The target is a peptidase inhibitor family I36 protein.

Target sequence: MRKHVLGTLAGAGALAGVMITAPAAHAEPDPPGCPKGYFCAYSEPDQRGTLLMKTAGDWSGEIHSVGSVFNNGYVFPGADHIDLSYGYTTSVRHICLHYNPGPGQYKANIIYATIGTVKWRGEC

Starting nanobody, numbered sequentially along its chain: QLQLVESGGGLVQAGGSMRLSCAASRNEIVEIMGWHRQAPGKQRELVAKIFYEVKEYADSVKGRFTISRDNTKNTVYLQMNSLKVEDTAVYYCAARTGPTGEVYWGQGTQVTVSS

All structures and binding effects described here are computed predictions rather than measurements.

## Round 1: Lys49 to Asn

The starting nanobody is the first reference, and its CDR2 takes the replacement Lys49 to Asn. The lysine lies against target Phe76 and Ala79 and hydrogen-bonds to the Ala79 backbone. Predicted affinity decreases sharply. The variant cannot be placed reliably on the target, but asparagine is probably too short to reach the same backbone partner.

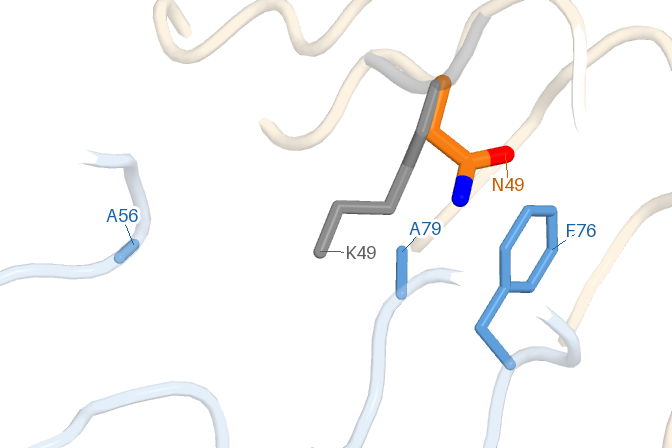
Binder Lys49 to Asn is overlaid on the reference pose, with the old side chain in gray, the new one in orange, and target Ala56, Phe76 and Ala79 in blue. Dashes in these pictures mark polar contacts in a single prediction; the text follows the consensus of the predictions, so the two can differ.

## Round 2: Val54 to Ile and Ala95 to Tyr

This round pairs Val54 to Ile in CDR2 with Ala95 to Tyr in CDR3. The valine rests on target Ala56, while the alanine only grazes target Phe76. The result is a large predicted loss. No dependable model of the complex emerges, and although added bulk is a plausible cause, neither replacement can be singled out.

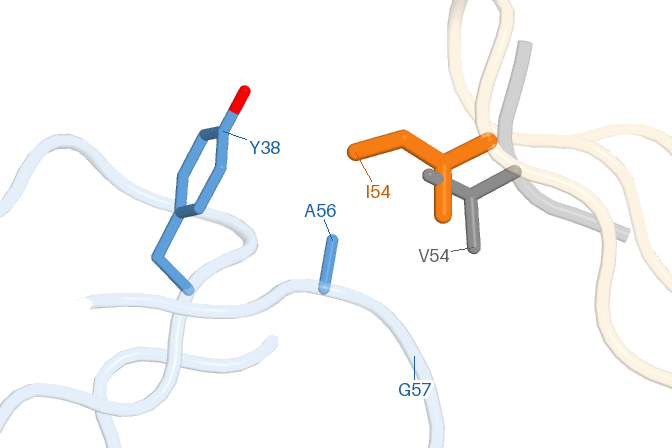
Binder Val54 to Ile is shown beside target Tyr38, Ala56 and Gly57.

## Round 3: Gly98 to Met

Gly98 to Met alters a CDR3 residue that has no lasting contact with the target. The variant is expected to be a weaker binder. Its position on the target is uncertain, so contacts offer no explanation; the loop may need a backbone shape that glycine adopts more easily.

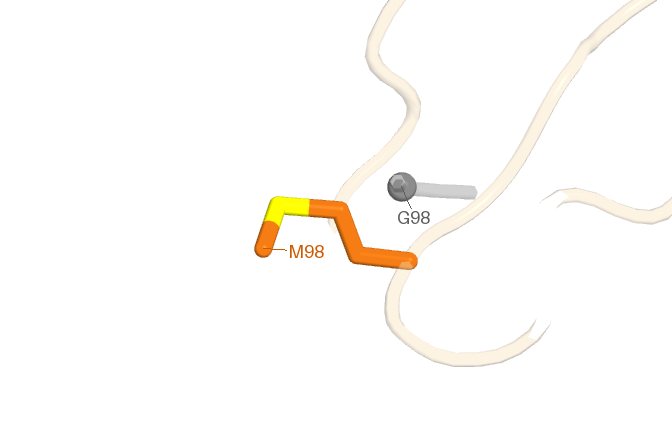
Binder Gly98 to Met has no target residue near enough to draw.

## Round 4: Phe51 to Tyr

In CDR2, Phe51 to Tyr adds a hydroxyl to a ring nestled among target Gly37, Tyr38, Ala56 and Tyr74. This is predicted to diminish binding greatly. The variant has no trustworthy bound arrangement. The patch may lack either room for the hydroxyl or a hydrogen-bond partner to make up for burying it.

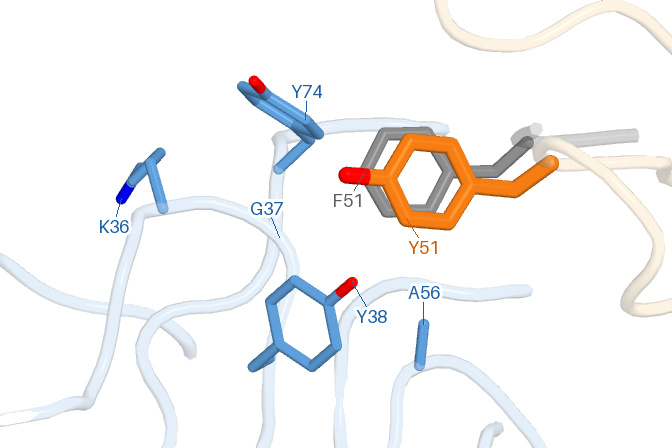
Binder Phe51 to Tyr appears among target Lys36, Gly37, Tyr38, Ala56 and Tyr74.

## Round 5: Gly34 to Met and Tyr52 to Leu

Gly34 to Met in CDR1 comes with Tyr52 to Leu in CDR2. The glycine brushes target Phe76, and the tyrosine lightly touches target Tyr38. The pair is far inferior by the score, and its contacts cannot be assigned. Methionine might crowd target Phe76, though losing the tyrosine could also matter.

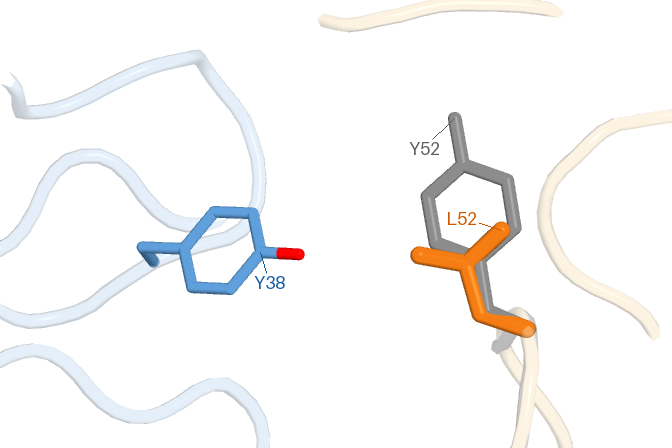
Binder Tyr52 to Leu is overlaid on the reference pose next to target Tyr38.

## Round 6: Glu56 to Asn

Glu56 to Asn makes a CDR2 side chain shorter and neutral. The glutamate contacts target Gly57 and Asp58 and hydrogen-bonds to the Asp58 backbone, with the two negative charges close together. Predicted affinity increases markedly, and this variant becomes the reference.

The asparagine only skims target Ala56, Gly57, Asp58 and Trp120, and binder Val103 and Trp105 lose their packing against target Pro77. Relief of charge repulsion probably outweighs the lost contacts.

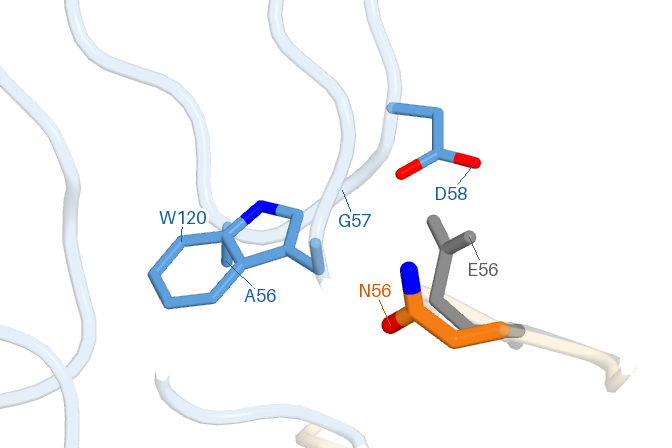
Binder Glu56 to Asn is shown with target Ala56, Gly57, Asp58 and Trp120.

## Round 7: Gly34 to Ala

With Asn56 carried forward, Gly34 to Ala adds a methyl group where CDR1 just reaches target Phe76. The outcome is a predicted loss. Binder Ala34 and Arg96 now pack against Phe76, but binder Leu46 and Ala94 lose that ring, and Arg96 leaves target Val75. Even a methyl seems to disturb how the ring sits, suggesting that glycine is useful for the space it leaves.

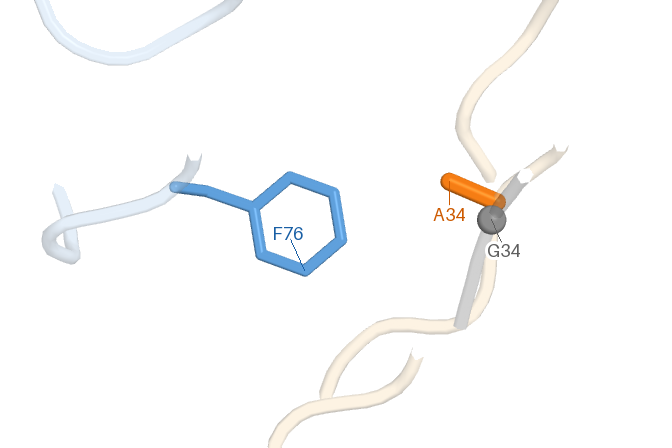
Binder Gly34 to Ala is drawn beside target Phe76.

## Round 8: Lys49 to Asp

Lys49 to Asp reverses the charge of the binder residue that touches target Phe76 and Ala79 and bonds to the latter's backbone. The variant is expected to be a much weaker binder, and no reliable placement is found. Aspartate lacks lysine's reach and cannot ordinarily donate a side-chain hydrogen bond, which likely accounts for the loss.

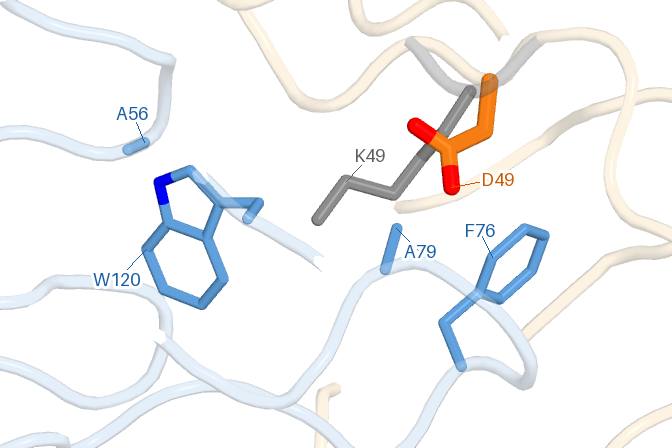
Binder Lys49 to Asp is overlaid on the reference pose near target Ala56, Phe76, Ala79 and Trp120.

## Round 9: Phe51 to Ile

Phe51 to Ile puts a branched side chain in place of the binder ring that spans target Gly37, Tyr38, Ala56 and Tyr74. A large predicted loss follows. Isoleucine keeps only Gly37 and Tyr74. Binder Tyr52 gains packing on target Tyr38 and a hydrogen bond to the target Lys36 backbone, and binder Val103 regains target Pro77. These additions apparently cannot substitute for a flat ring covering the whole patch.

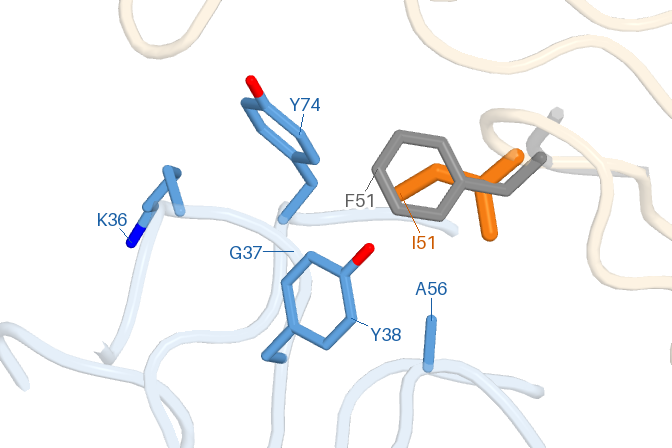
Binder Phe51 to Ile appears with target Lys36, Gly37, Tyr38, Ala56 and Tyr74.

## Round 10: Arg96 to Leu and Pro99 to Arg

CDR3 takes both Arg96 to Leu and Pro99 to Arg. In the reference, Arg96 lies against target Tyr74 and Val75, and Pro99 against Tyr74. Together the replacements are predicted to boost binding, and both join Asn56 in the new reference.

Leu96 keeps the Tyr74 contact, while Arg99 forms a salt bridge with target Asp30 and leans on target Lys36. Binder Val103 picks up target Val75, and binder Lys49 loses its packing on target Ala79 but retains the hydrogen bond. A nonpolar neighbor may suit Tyr74, or removing proline may relax the loop; this round cannot divide the credit.

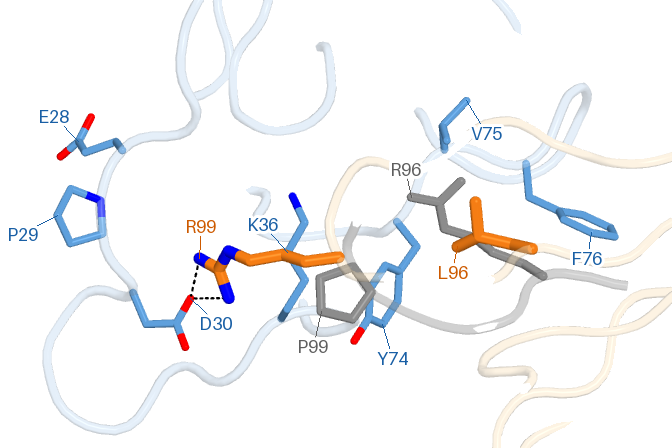
Binder Arg96 to Leu and Pro99 to Arg are shown with target residues including Asp30, Lys36, Tyr74 and Val75.

## Round 11: Lys49 to Val

Lys49 to Val places a short nonpolar group where the binder touches target Phe76 and bonds to the backbone of target Ala79. Predicted affinity decreases steeply. Valine still meets Phe76, as binder Leu96 now does, but the hydrogen bond is gone and binder Val103 loses target Val75. Taken with the asparagine and aspartate results, this suggests that the position needs a donor on a long side chain.

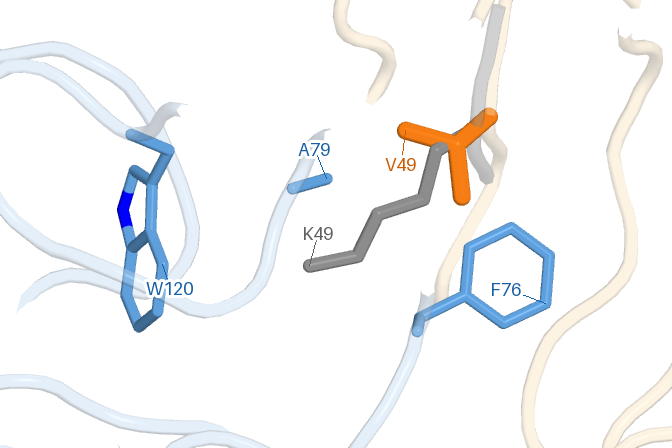
Binder Lys49 to Val is drawn near target Phe76, Ala79 and Trp120.

## Round 12: Gly34 to Tyr and Asn56 to Leu

The binder receives Gly34 to Tyr and Asn56 to Leu. Both old residues make only faint contacts, the glycine with target Phe76 and the asparagine with target Ala56, Gly57, Asp58 and Trp120. By the score, the variant is far inferior. Its bound geometry is unresolved. Tyrosine probably overfills a space where even alanine is disfavored, but leucine's share is unknown.

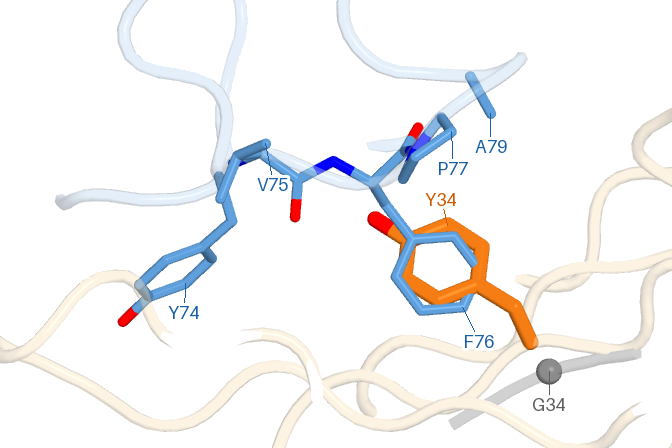
Binder Gly34 to Tyr is overlaid on the reference pose by target Tyr74, Val75, Phe76, Pro77 and Ala79.

## Round 13: Asn56 to Asp

Asn56 to Asp puts a negative charge on a binder side chain that skims target Ala56, Gly57, Asp58 and Trp120. The replacement is predicted to diminish binding. The new carboxylate sits near that of target Asp58, while binder Leu96 gains target Val75. Because asparagine and aspartate are nearly the same size, this supports charge repulsion as the explanation for round 6.

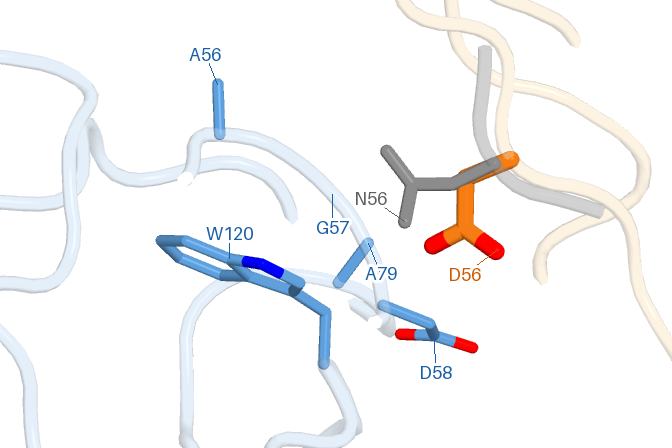
Binder Asn56 to Asp is shown with target Ala56, Gly57, Asp58, Ala79 and Trp120.

## Round 14: Glu31 to Asp and Val103 to Ile

Glu31 to Asp shortens a CDR1 residue resting on target Tyr74, and Val103 to Ile enlarges a CDR3 residue against target Val75 and Phe76. The combination gives a predicted loss. Those contacts all survive, Ile103 adds target Pro77, and binder Leu96 adds target Val75. The contacts therefore do not explain the result, and neither replacement is isolated.

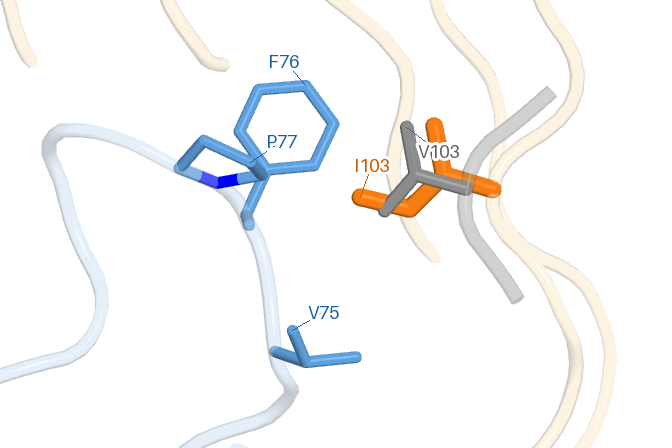
Binder Val103 to Ile appears alongside target Val75, Phe76 and Pro77.

## Round 15: Glu31 to Asp and Asn56 to Asp

Here the binder carries Glu31 to Asp with Asn56 to Asp. The glutamate lies on target Tyr74, and the asparagine loosely meets the surface around target Asp58. This variant is expected to be a far weaker binder.

Asp31 keeps Tyr74, and Asp56 touches target Gly57 with its charge close to Asp58. Binder Lys62 gains a salt bridge to Asp58, and binder Lys49 and Val103 gain packing on target Ala79 and Pro77, respectively. The loss exceeds that of Asp56 alone, suggesting a cost from Asp31 that its contacts do not reveal.

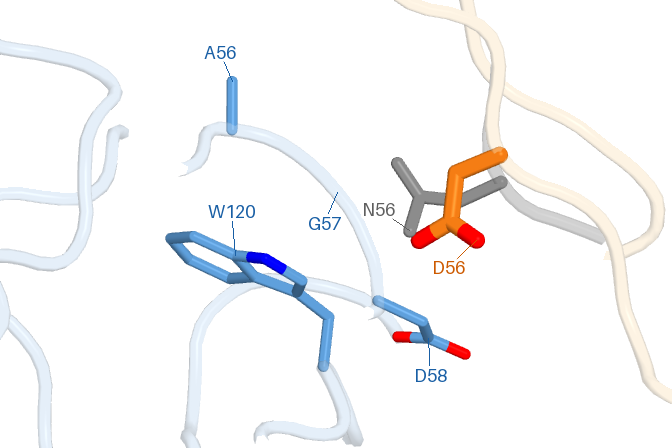
Binder Asn56 to Asp is drawn beside target Ala56, Gly57, Asp58 and Trp120.

## Round 16: Asn56 to Asp and Arg99 to Pro

Asn56 to Asp is now combined with Arg99 to Pro. The binder's asparagine grazes target Asp58 and its surroundings, while the arginine pairs with target Asp30 and touches target Lys36. Predicted affinity decreases greatly, and the complex cannot be modelled with confidence. Since Asp56 alone costs less, proline seems to add a penalty, through either lost contacts or a constrained loop.

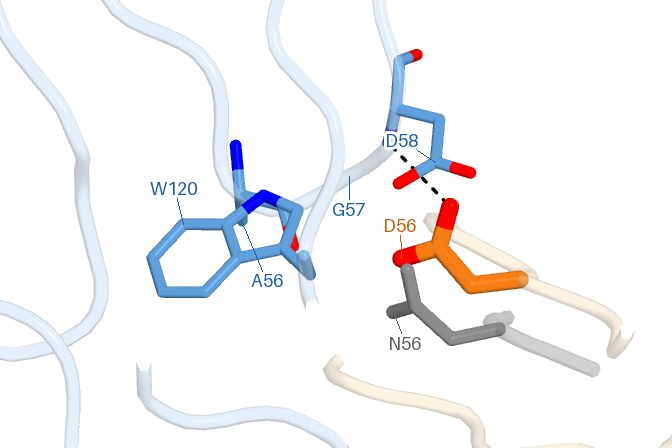
Target Ala56, Gly57, Asp58 and Trp120 are shown with binder Asn56 to Asp.

## Round 17: Arg99 to Glu

Arg99 to Glu reverses the charge of the CDR3 residue that bridges to target Asp30 and leans on target Lys36. Predicted binding is essentially unchanged, and the reference keeps arginine. Glutamate makes no persistent target contact, while binder Leu96 gains target Val75. The salt bridge thus appears dispensable, so the gain in round 10 more likely reflects Leu96, the removal of proline, or both.

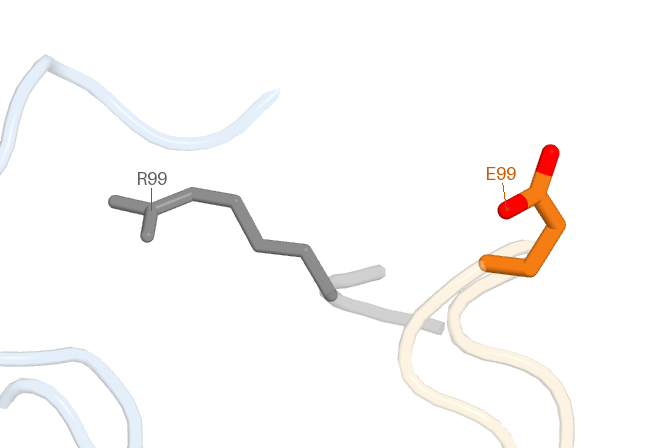
Binder Arg99 to Glu is shown with the reference overlaid on the new pose and no target residue close enough to draw.

## Round 18: Phe51 to Met and Thr97 to Ser

Phe51 to Met in CDR2 accompanies Thr97 to Ser in CDR3. The ring covers target Gly37, Tyr38, Ala56 and Tyr74, whereas the threonine has no consistent target partner. The pair is inferior by the score.

Methionine retains only Gly37 and Tyr74, and serine finds no regular contact. Binder Lys49 regains packing on target Ala79, and binder Asn56 hydrogen-bonds to target Asp58. Incomplete coverage of the patch, as with isoleucine, is a likely cause, though serine may contribute.

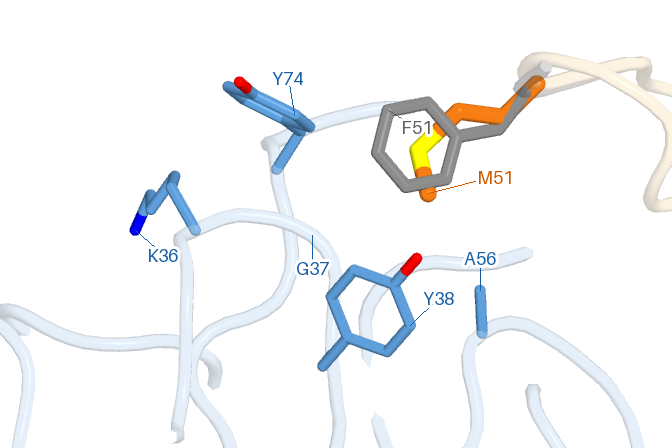
Binder Phe51 to Met appears among target Lys36, Gly37, Tyr38, Ala56 and Tyr74.

## What the predictions favor

The best design is the round 10 variant, carrying Glu56 to Asn, Arg96 to Leu and Pro99 to Arg. It is expected to be a much stronger binder than the start, and its interface is modelled with confidence.

Final sequence: QLQLVESGGGLVQAGGSMRLSCAASRNEIVEIMGWHRQAPGKQRELVAKIFYEVKNYADSVKGRFTISRDNTKNTVYLQMNSLKVEDTAVYYCAALTGRTGEVYWGQGTQVTVSS

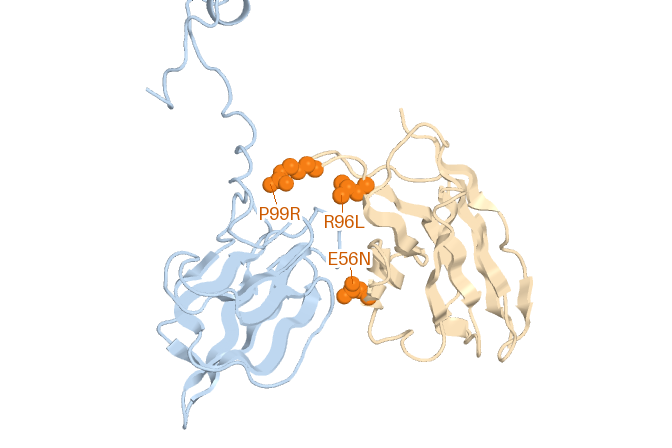
The whole final complex shows the target in pale blue and the binder in pale orange, with side chains that differ from the start as orange spheres.

The predictions favor a binder that wraps the target loop from Tyr74 to Ala79. Binder Ile32, His36, Leu46, Lys49, Ala94 and Val103 surround target Phe76, with binder Gly34 apparently leaving room for the ring. Binder Glu31, Ile32, Phe51 and Leu96 meet target Tyr74. Binder His36 and Lys49 hydrogen-bond to the target backbone at Pro77 and Ala79, respectively. Ile32, His36, Leu46 and Ala94 are never varied, so their roles rest on modelled contacts alone.

The clearest preferences in the binder are lysine's long hydrogen-bond donor at 49, phenylalanine's plain aromatic ring at 51, glycine at 34 and 98, and neutral asparagine at 56, opposite target Asp58. Leucine at 96 is favored together with replacing proline at 99, where either charge serves about equally well.

The predictions disfavor an acid at binder position 56, added bulk at 34, a short side chain at 49, and a hydroxyl or loss of the ring at 51. Extra contacts elsewhere, even a salt bridge, do not make up for those changes in this series.